Mutating a nanobody against a Thermococcus Roadblock/LAMTOR2 protein

The target was a Roadblock/LAMTOR2 domain-containing protein from Thermococcus.

Target sequence: MAAVDLVMDKILTDMLEIDGVIGTIVVDKDGLVIESAMKKNLDREAIAGVLHELVSAIKLIGDQFGSGELKEAILEYKNARTFVNPIGADYYLIVIGDSELNLGRMKLELRKVLPKLEEMLY

Starting nanobody, numbered sequentially along the chain: EVQLVESGGGLVQPGGSLTLSCAASGFISDMRHAAWYRQAPGKKRELVAGIWPDGDSFYMDSVKGRFTISRDNAKNSVYLQMNSLRAEDTAVYYCAAAFRINGKRQSYWGQGTLVTVSS

The two are predicted to dock like this:
Amino acid sequence: MAAVDLVMDKILTDMLEIDGVIGTIVVDKDGLVIESAMKKNLDREAIAGVLHELVSAIKLIGDQFGSGELKEAILEYKNARTFVNPIGADYYLIVIGDSELNLGRMKLELRKVLPKLEEMLY
Amino acid sequence: EVQLVESGGGLVQPGGSLTLSCAASGFISDMRHAAWYRQAPGKKRELVAGIWPDGDSFYMDSVKGRFTISRDNAKNSVYLQMNSLRAEDTAVYYCAAAFRINGKRQSYWGQGTLVTVSS
Repeated sequence: MAAVDLVMDKILTDMLEIDGVIGTIVVDKDGLVIESAMKKNLDREAIAGVLHELVSAIKLIGDQFGSGELKEAILEYKNARTFVNPIGADYYLIVIGDSELNLGRMKLELRKVLPKLEEMLY
Repeated sequence: EVQLVESGGGLVQPGGSLTLSCAASGFISDMRHAAWYRQAPGKKRELVAGIWPDGDSFYMDSVKGRFTISRDNAKNSVYLQMNSLRAEDTAVYYCAAAFRINGKRQSYWGQGTLVTVSS
């Protein structure tokens, strides 16, 4: 066990205490799960794989319009809200939430968390 | 090669206090994030508290309000102030820290310092 891997797990687990957050997953650019924390028994590998495909397509759309690098993606469903944020060039943070998950609160939290995850991965 | 050396462990009565220190030496960059872990007899090593280069810190629930992690970046040192100690805090305490060496992140463990909380 690498000395700092439990620190990443603590960050992801602490995010579950935010109202509406159901799961947090760090994946690499190939869709492989690096670390995760979940309130529900969800198939994290399946979620990571599907979102990897989605992110790949979204990046191609951005390239087509000259929009620059993907900054964030937010998926809103009737009963769920999902955030996907790049961590550097090689990783993504996925936050799975219910419909109560506050967008502004989550954006503020992501500003604090993403730099810390990047430090741990790079 | 980086070395982390813990000190400050010892025997203390319940309710007492101890300060642990962790000093980095060797050919090193500035210390990045660091953490304290502990391992009680017969148990797995567990995270206790962590601290970022800017001083932001976090604690596991079992020690919140009783322990304080801090750092001195000029000395490449990390500290753990332990107050209101209990018998269940008895463990070997380990420091761990990350460094950037030749553009790559590397992590190191200290060798541990024993804390015994007993009447």

All structures and binding outcomes described here were computed, and none came from an experiment.

1. The first variant carried N102G in the binder's CDR3, where the asparagine had no stable contact with the target. Its predicted affinity came out even with that of the starting nanobody, which remained the working design. Glycine made no lasting contact either, so this side chain probably contributed little to the interface.

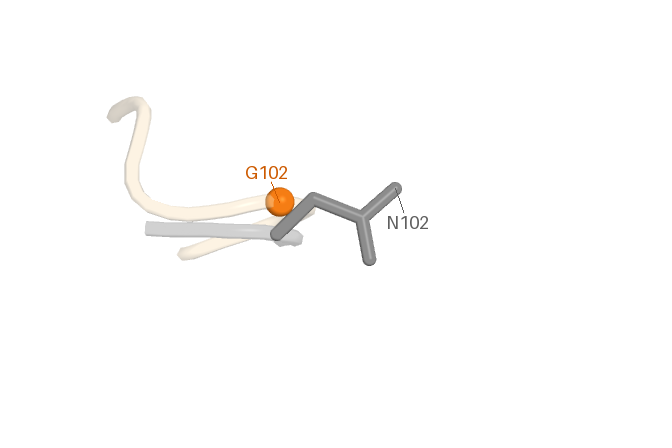
N102G, with the old side chain in gray and the new residue in orange; target residues, blue in the close-ups, are too distant to appear here. In every panel, a dashed line is a polar contact in that particular model; the description keeps to bonds found in a majority of the models.

2. Y108F removed the hydroxyl from a CDR3 tyrosine that only grazed target A3. Predicted binding stayed level, and the mutation was not kept. The phenylalanine had no consistent partner on the target, suggesting that the hydroxyl and the glancing contact were both dispensable.

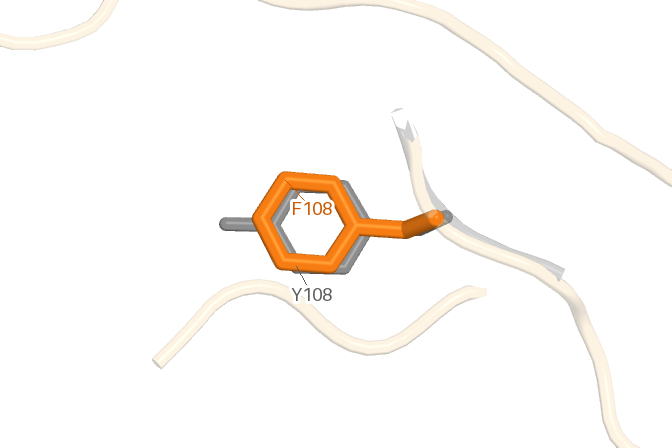
Y108F, with no target residue near enough to be drawn.

3. S107E put a longer, acidic side chain in place of a CDR3 serine that lightly touched target A3 and V4. This variant was predicted to bind more tightly than the working design and replaced it. The glutamate packed against target V4 and hydrogen-bonded to its backbone. Backbone NH groups at the start of a helix often lack partners, and a carboxylate able to reach them probably suited this spot.

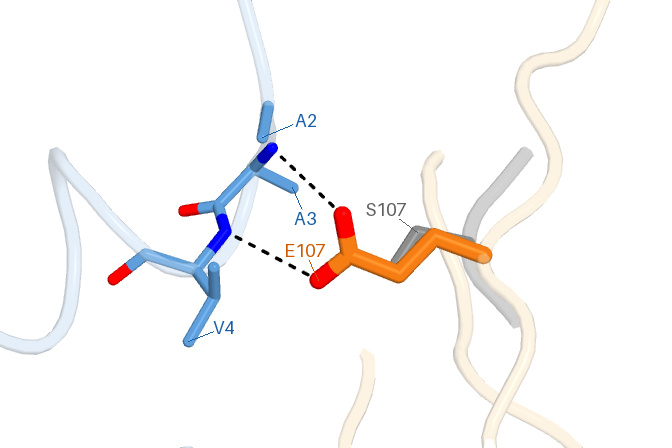
S107E beside target A2, A3 and V4.

4. P53A and Y59E were made together in CDR2, where the proline rested against target E119 and the tyrosine brushed target K10. In predicted affinity the variant came out ahead, and both mutations were carried forward. Binder A53 formed a backbone hydrogen bond to target E119, while binder E59 had no steady contact. Binder D56 and E107 gained packing on target K116 and A3, respectively, although binder R32 lost its salt bridge to target E119 and binder L47 lost contact with target K10. Replacing proline frees a backbone NH to donate a hydrogen bond, a plausible source of the gain, but neither mutation was tested alone.

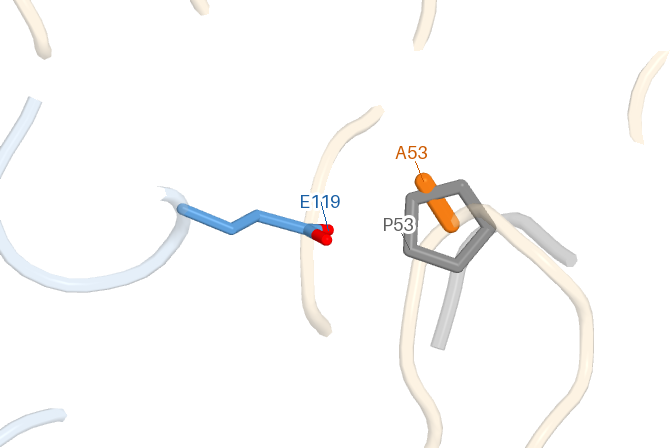
P53A beside target E119.

5. W52Y altered a CDR2 tryptophan that lay across target V7, I11, K116, E119 and M120. Predicted binding dropped, and the tryptophan was retained. Tyrosine kept this packing except at target E119, which also lost its hydrogen bond from the backbone of binder A53. A salt bridge appeared between binder D54 and target K116. The tyrosine's hydroxyl may have been poorly accommodated on this largely nonpolar patch, disturbing the neighboring backbone.

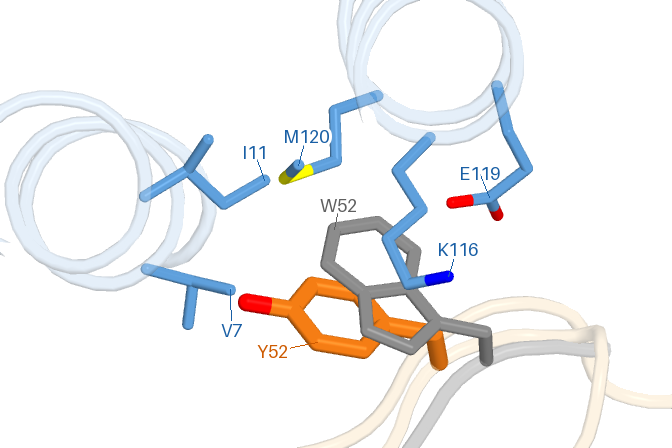
W52Y among target V7, I11, K116, E119 and M120.

6. The next variant combined H33W in CDR1 with A53T and F58L in CDR2. The histidine had packed against target E119 and M120, both it and the alanine had made backbone hydrogen bonds to E119, and the phenylalanine had touched target V7 and K10. The variant was predicted to bind more tightly and became the working design. Binder W33 kept the histidine's contacts and also reached target A3, V4 and V7. Binder T53 added packing and a further hydrogen bond to target E119, while binder L58 touched only target K10. Greater burial of nonpolar surface and better pairing of the target glutamate may both have helped, though the contributions could not be separated.

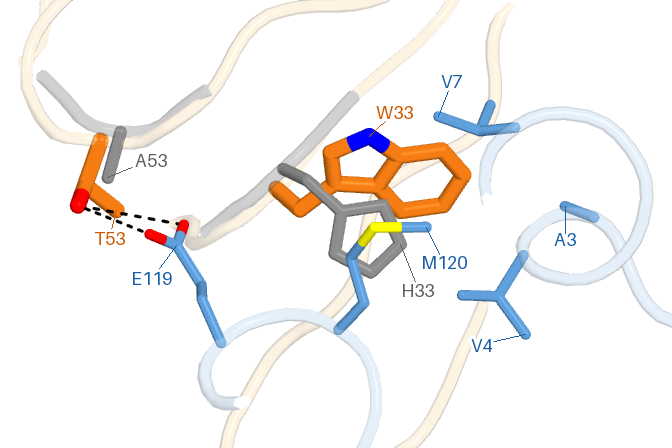
H33W and A53T with target A3, V4, V7, E119 and M120.

7. W52F replaced the CDR2 tryptophan, which still covered target V7, I11, K116, E119 and M120 and now also hydrogen-bonded to the K116 backbone. Computed affinity came out even, so the working design was unchanged. Phenylalanine preserved the packing without that hydrogen bond. Elsewhere, binder L58 reached target I11, and binder D61 came near the similarly charged target E17. Aromatic coverage apparently mattered more than the bond. This also pointed to the hydroxyl as tyrosine's drawback, although W52Y had been tested in an earlier background.

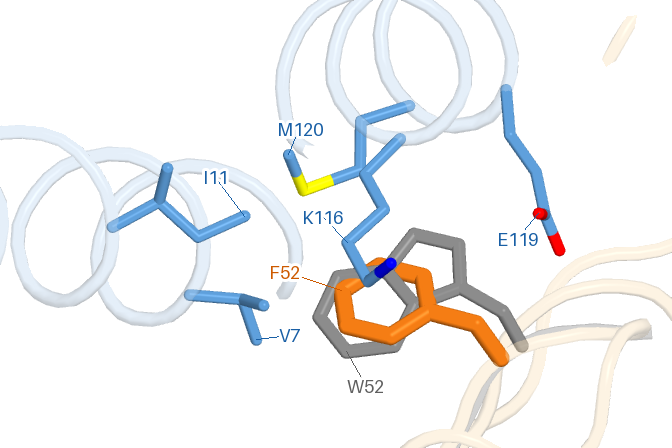
W52F among target V7, I11, K116, E119 and M120.

8. W33E was paired with D56W. The CDR1 tryptophan had covered target A3, V4, V7, E119 and M120, and the CDR2 aspartate had formed a salt bridge with target K116. Predicted binding dropped sharply, and the pair was discarded. Binder E33 no longer reached target A3, V4 or V7 and placed a negative charge beside target E119. Binder W56 still touched target K116, but the salt bridge now came from binder D54. Lost nonpolar packing and charge repulsion were likely causes, with an unknown share due to D56W.

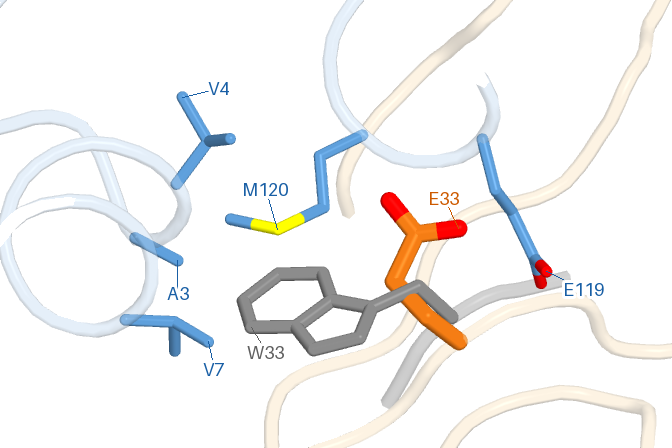
W33E with target A3, V4, V7, E119 and M120.

9. M31I and W33N both lay in CDR1. The methionine had no regular target contact, whereas the tryptophan spanned the helices at the two ends of the target chain. This variant was predicted to bind less tightly and was set aside. Binder I31 stayed clear of the target, and binder N33 kept only the backbone hydrogen bond to target E119. Binder E107 lost its bond to the target V4 backbone, while binder R105 gained one to the target E119 backbone. Asparagine was probably too small and polar to stand in for the indole, though an effect of M31I could not be excluded.

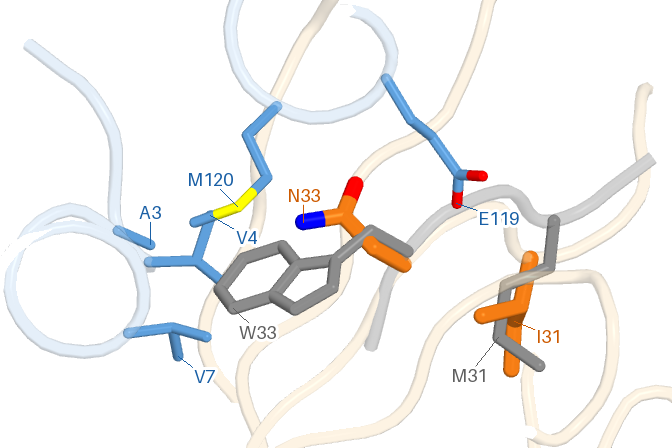
W33N and M31I with target A3, V4, V7, E119 and M120.

10. A35V in CDR1 was combined with the CDR2 reversions L58F and E59Y. The alanine had grazed target V7, the leucine had packed against target K10, and the glutamate had only skimmed that lysine. Predicted affinity came out far behind, and none of the mutations was kept. Binder F58 regained target V7, binder Y59 made a backbone hydrogen bond to target K10, and binder V35 lightly touched target A3 and V7. However, binder W33 lost its packing on target V7 and its bond to target E119, and framework Y37 of the binder lost its bond to the target A3 backbone. Added bulk may have displaced these neighbors, but no single mutation could be blamed.

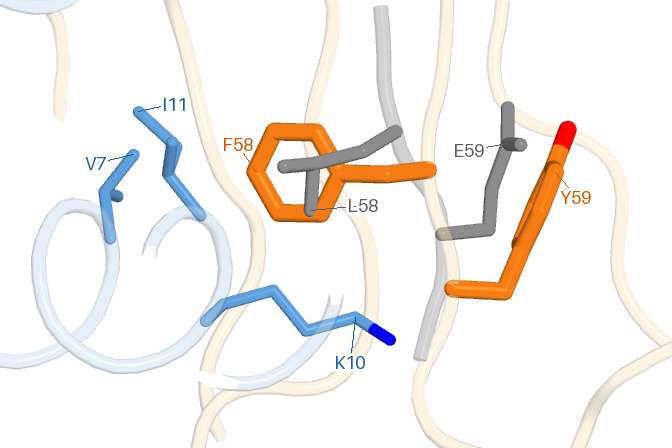
L58F and E59Y beside target V7, K10 and I11.

11. L58E alone made an acidic residue of the CDR2 leucine resting against target K10. Modelled binding fell steeply, and the leucine stayed. The glutamate still packed against target K10 and formed a salt bridge with it, but also lay close to target D14. Repulsion, together with the cost of stripping water from a carboxylate near nonpolar residues, probably outweighed the new ion pair.

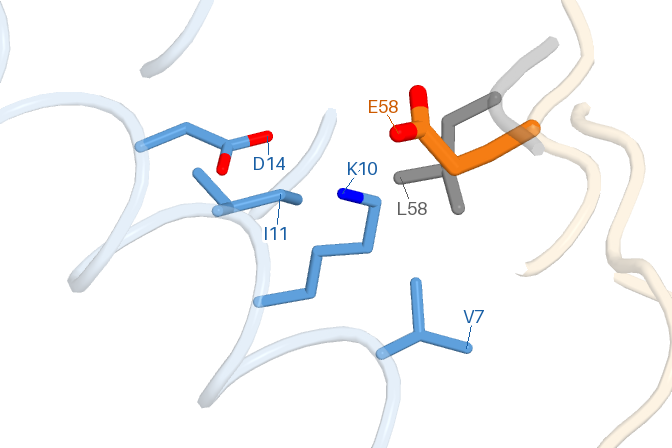
L58E beside target V7, K10, I11 and D14.

12. W33F, T53N and R105G changed one residue in each CDR. The tryptophan had bridged the target's terminal helices, the threonine had hydrogen-bonded to target E119, and the arginine had bonded to the target M120 backbone while lying against target Y122. The variant was predicted to bind far less tightly and was not adopted. Binder F33 fell short of target A3, binder N53 lacked threonine's extra hydrogen bond, and binder G105 traded the arginine's contacts for a main-chain hydrogen bond with the target Y122 backbone. Binder E107 also stopped packing against target V4. Several modest losses may have added up.

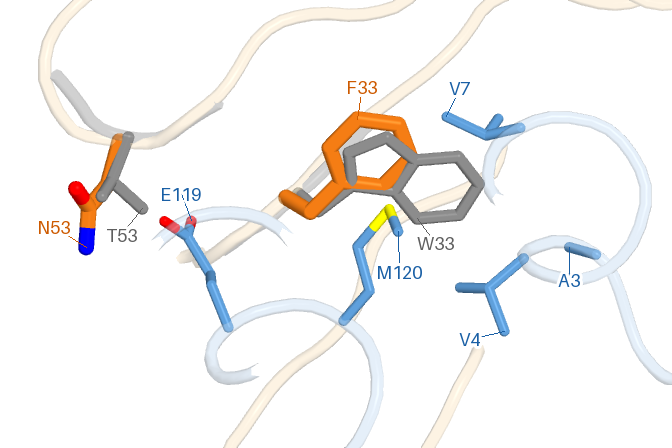
W33F and T53N with target A3, V4, V7, E119 and M120.

13. A96I enlarged an alanine at the base of CDR3 that had only marginal contact with target A3. Computed affinity came out behind, so the alanine was kept. Isoleucine packed against target A3, but binder E107 lost its own packing there and its hydrogen bonds to the backbone of target A3 and V4. The branched side chain seemed to crowd the start of the helix away from a more useful partner.

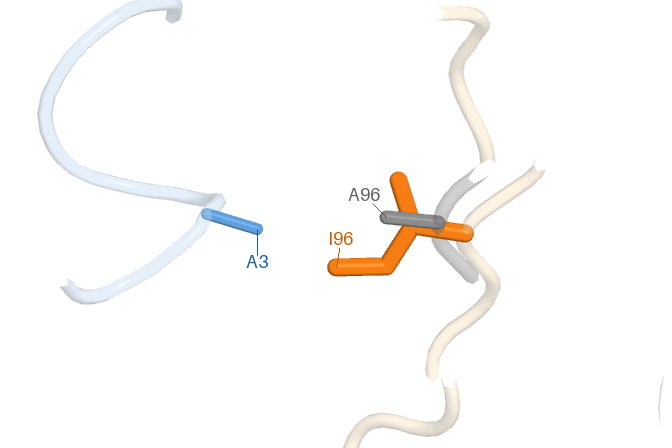
A96I beside target A3.

14. W52H and L58E in CDR2 were joined by A96F in CDR3. The tryptophan had covered target V7, I11, K116, E119 and M120, the leucine had met target K10, and the alanine had brushed target A3. Predicted binding dropped greatly, leaving the working design in place. Binder H52 lost target V7 and I11, binder E58 touched target K10 without a salt bridge, and binder F96 found no stable contact. Binder W33, Y37 and L47 lost packing on target A3, L6 and V7, respectively, while binder R32 and R105 gained hydrogen bonds to the target's C-terminal backbone. Together, the mutations appeared to pull the binder away from the N-terminal helix.

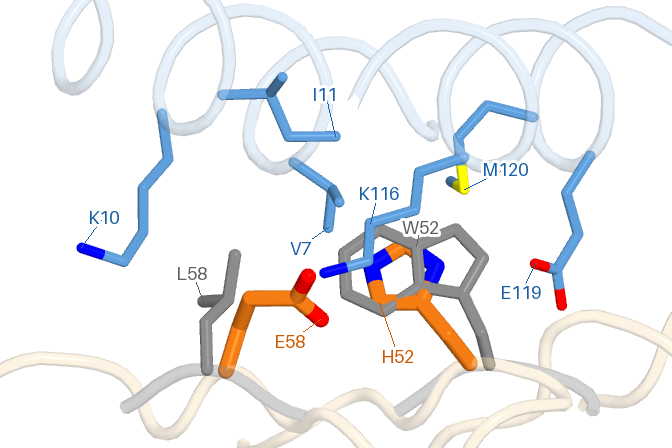
W52H and L58E with target V7, K10, I11, K116, E119 and M120.

15. W33R and W52R replaced the CDR1 and CDR2 tryptophans that shared target V7, E119 and M120, while R105F replaced the CDR3 arginine touching target M120 and Y122. The variant was predicted to bind much less tightly and was rejected. No reliable arrangement of the complex emerged, so contacts could not explain the result. Placing positive charges over a nonpolar patch flanked by target lysines was one plausible cause.

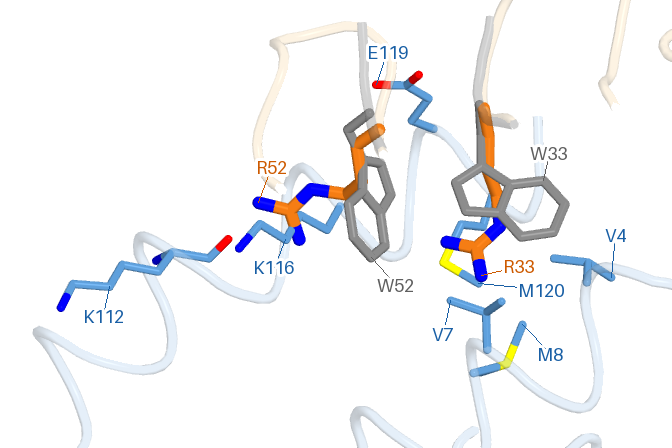
W52R and W33R laid onto the working design's pose, with target V4, V7, M8, K112, K116, E119 and M120.

16. L58V shortened the CDR2 leucine that lay against target K10. Predicted affinity came out even, and the working design kept its leucine. Valine packed against the same lysine, suggesting that either aliphatic side chain was sufficient.

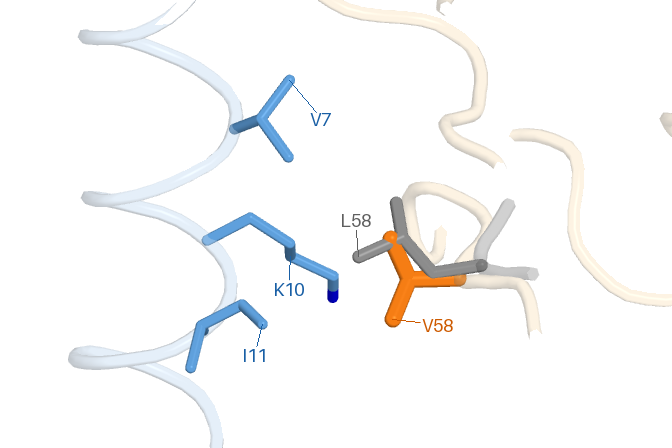
L58V beside target V7, K10 and I11.

The best design overall was variant 6, which differed from the starting nanobody by H33W, P53T, F58L, Y59E and S107E. Its predicted binding was far better than at the start, and its interface was modelled with confidence.

Final sequence: EVQLVESGGGLVQPGGSLTLSCAASGFISDMRWAAWYRQAPGKKRELVAGIWTDGDSLEMDSVKGRFTISRDNAKNSVYLQMNSLRAEDTAVYYCAAAFRINGKRQEYWGQGTLVTVSS

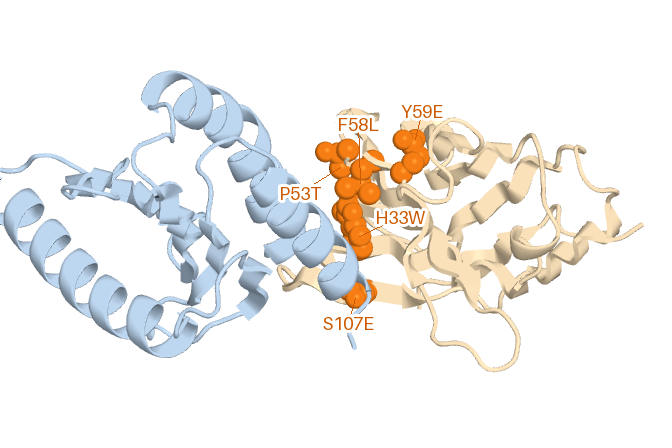
The final complex, with the target in pale blue, the binder in pale orange and the side chains that differ from the start as orange spheres.

The predictions favored a binder that covered the target's N-terminal and C-terminal helices together, using large aromatic side chains at binder positions 33 and 52 over target V7 and M120. Tryptophan gave the broadest coverage at 33, and tryptophan or phenylalanine served at 52. The binder's framework residues Y37, L47 and W109 extended the packing over target A3, L6 and V7, and leucine or valine suited binder position 58 beside target K10.

Around this core, the favored design placed polar groups where the target offered partners. The clearest case was binder E107, which bonded to the backbone of target A3 and V4. Binder T53 offered a backbone NH and a hydroxyl near target E119, binder D56 and D61 paired with target K116 and K10, and binder R100 and R105 engaged the backbone of target Y122 and M120.

Single mutations in the binder argued against tyrosine at 52, glutamate at 58 and added bulk at 96. Combined mutations suggested, less certainly, avoiding charged or small polar residues at 33 and 52. Overall, the predictions favored keeping the aromatic packing and the surrounding hydrogen bonds intact over adding a new contact at their expense.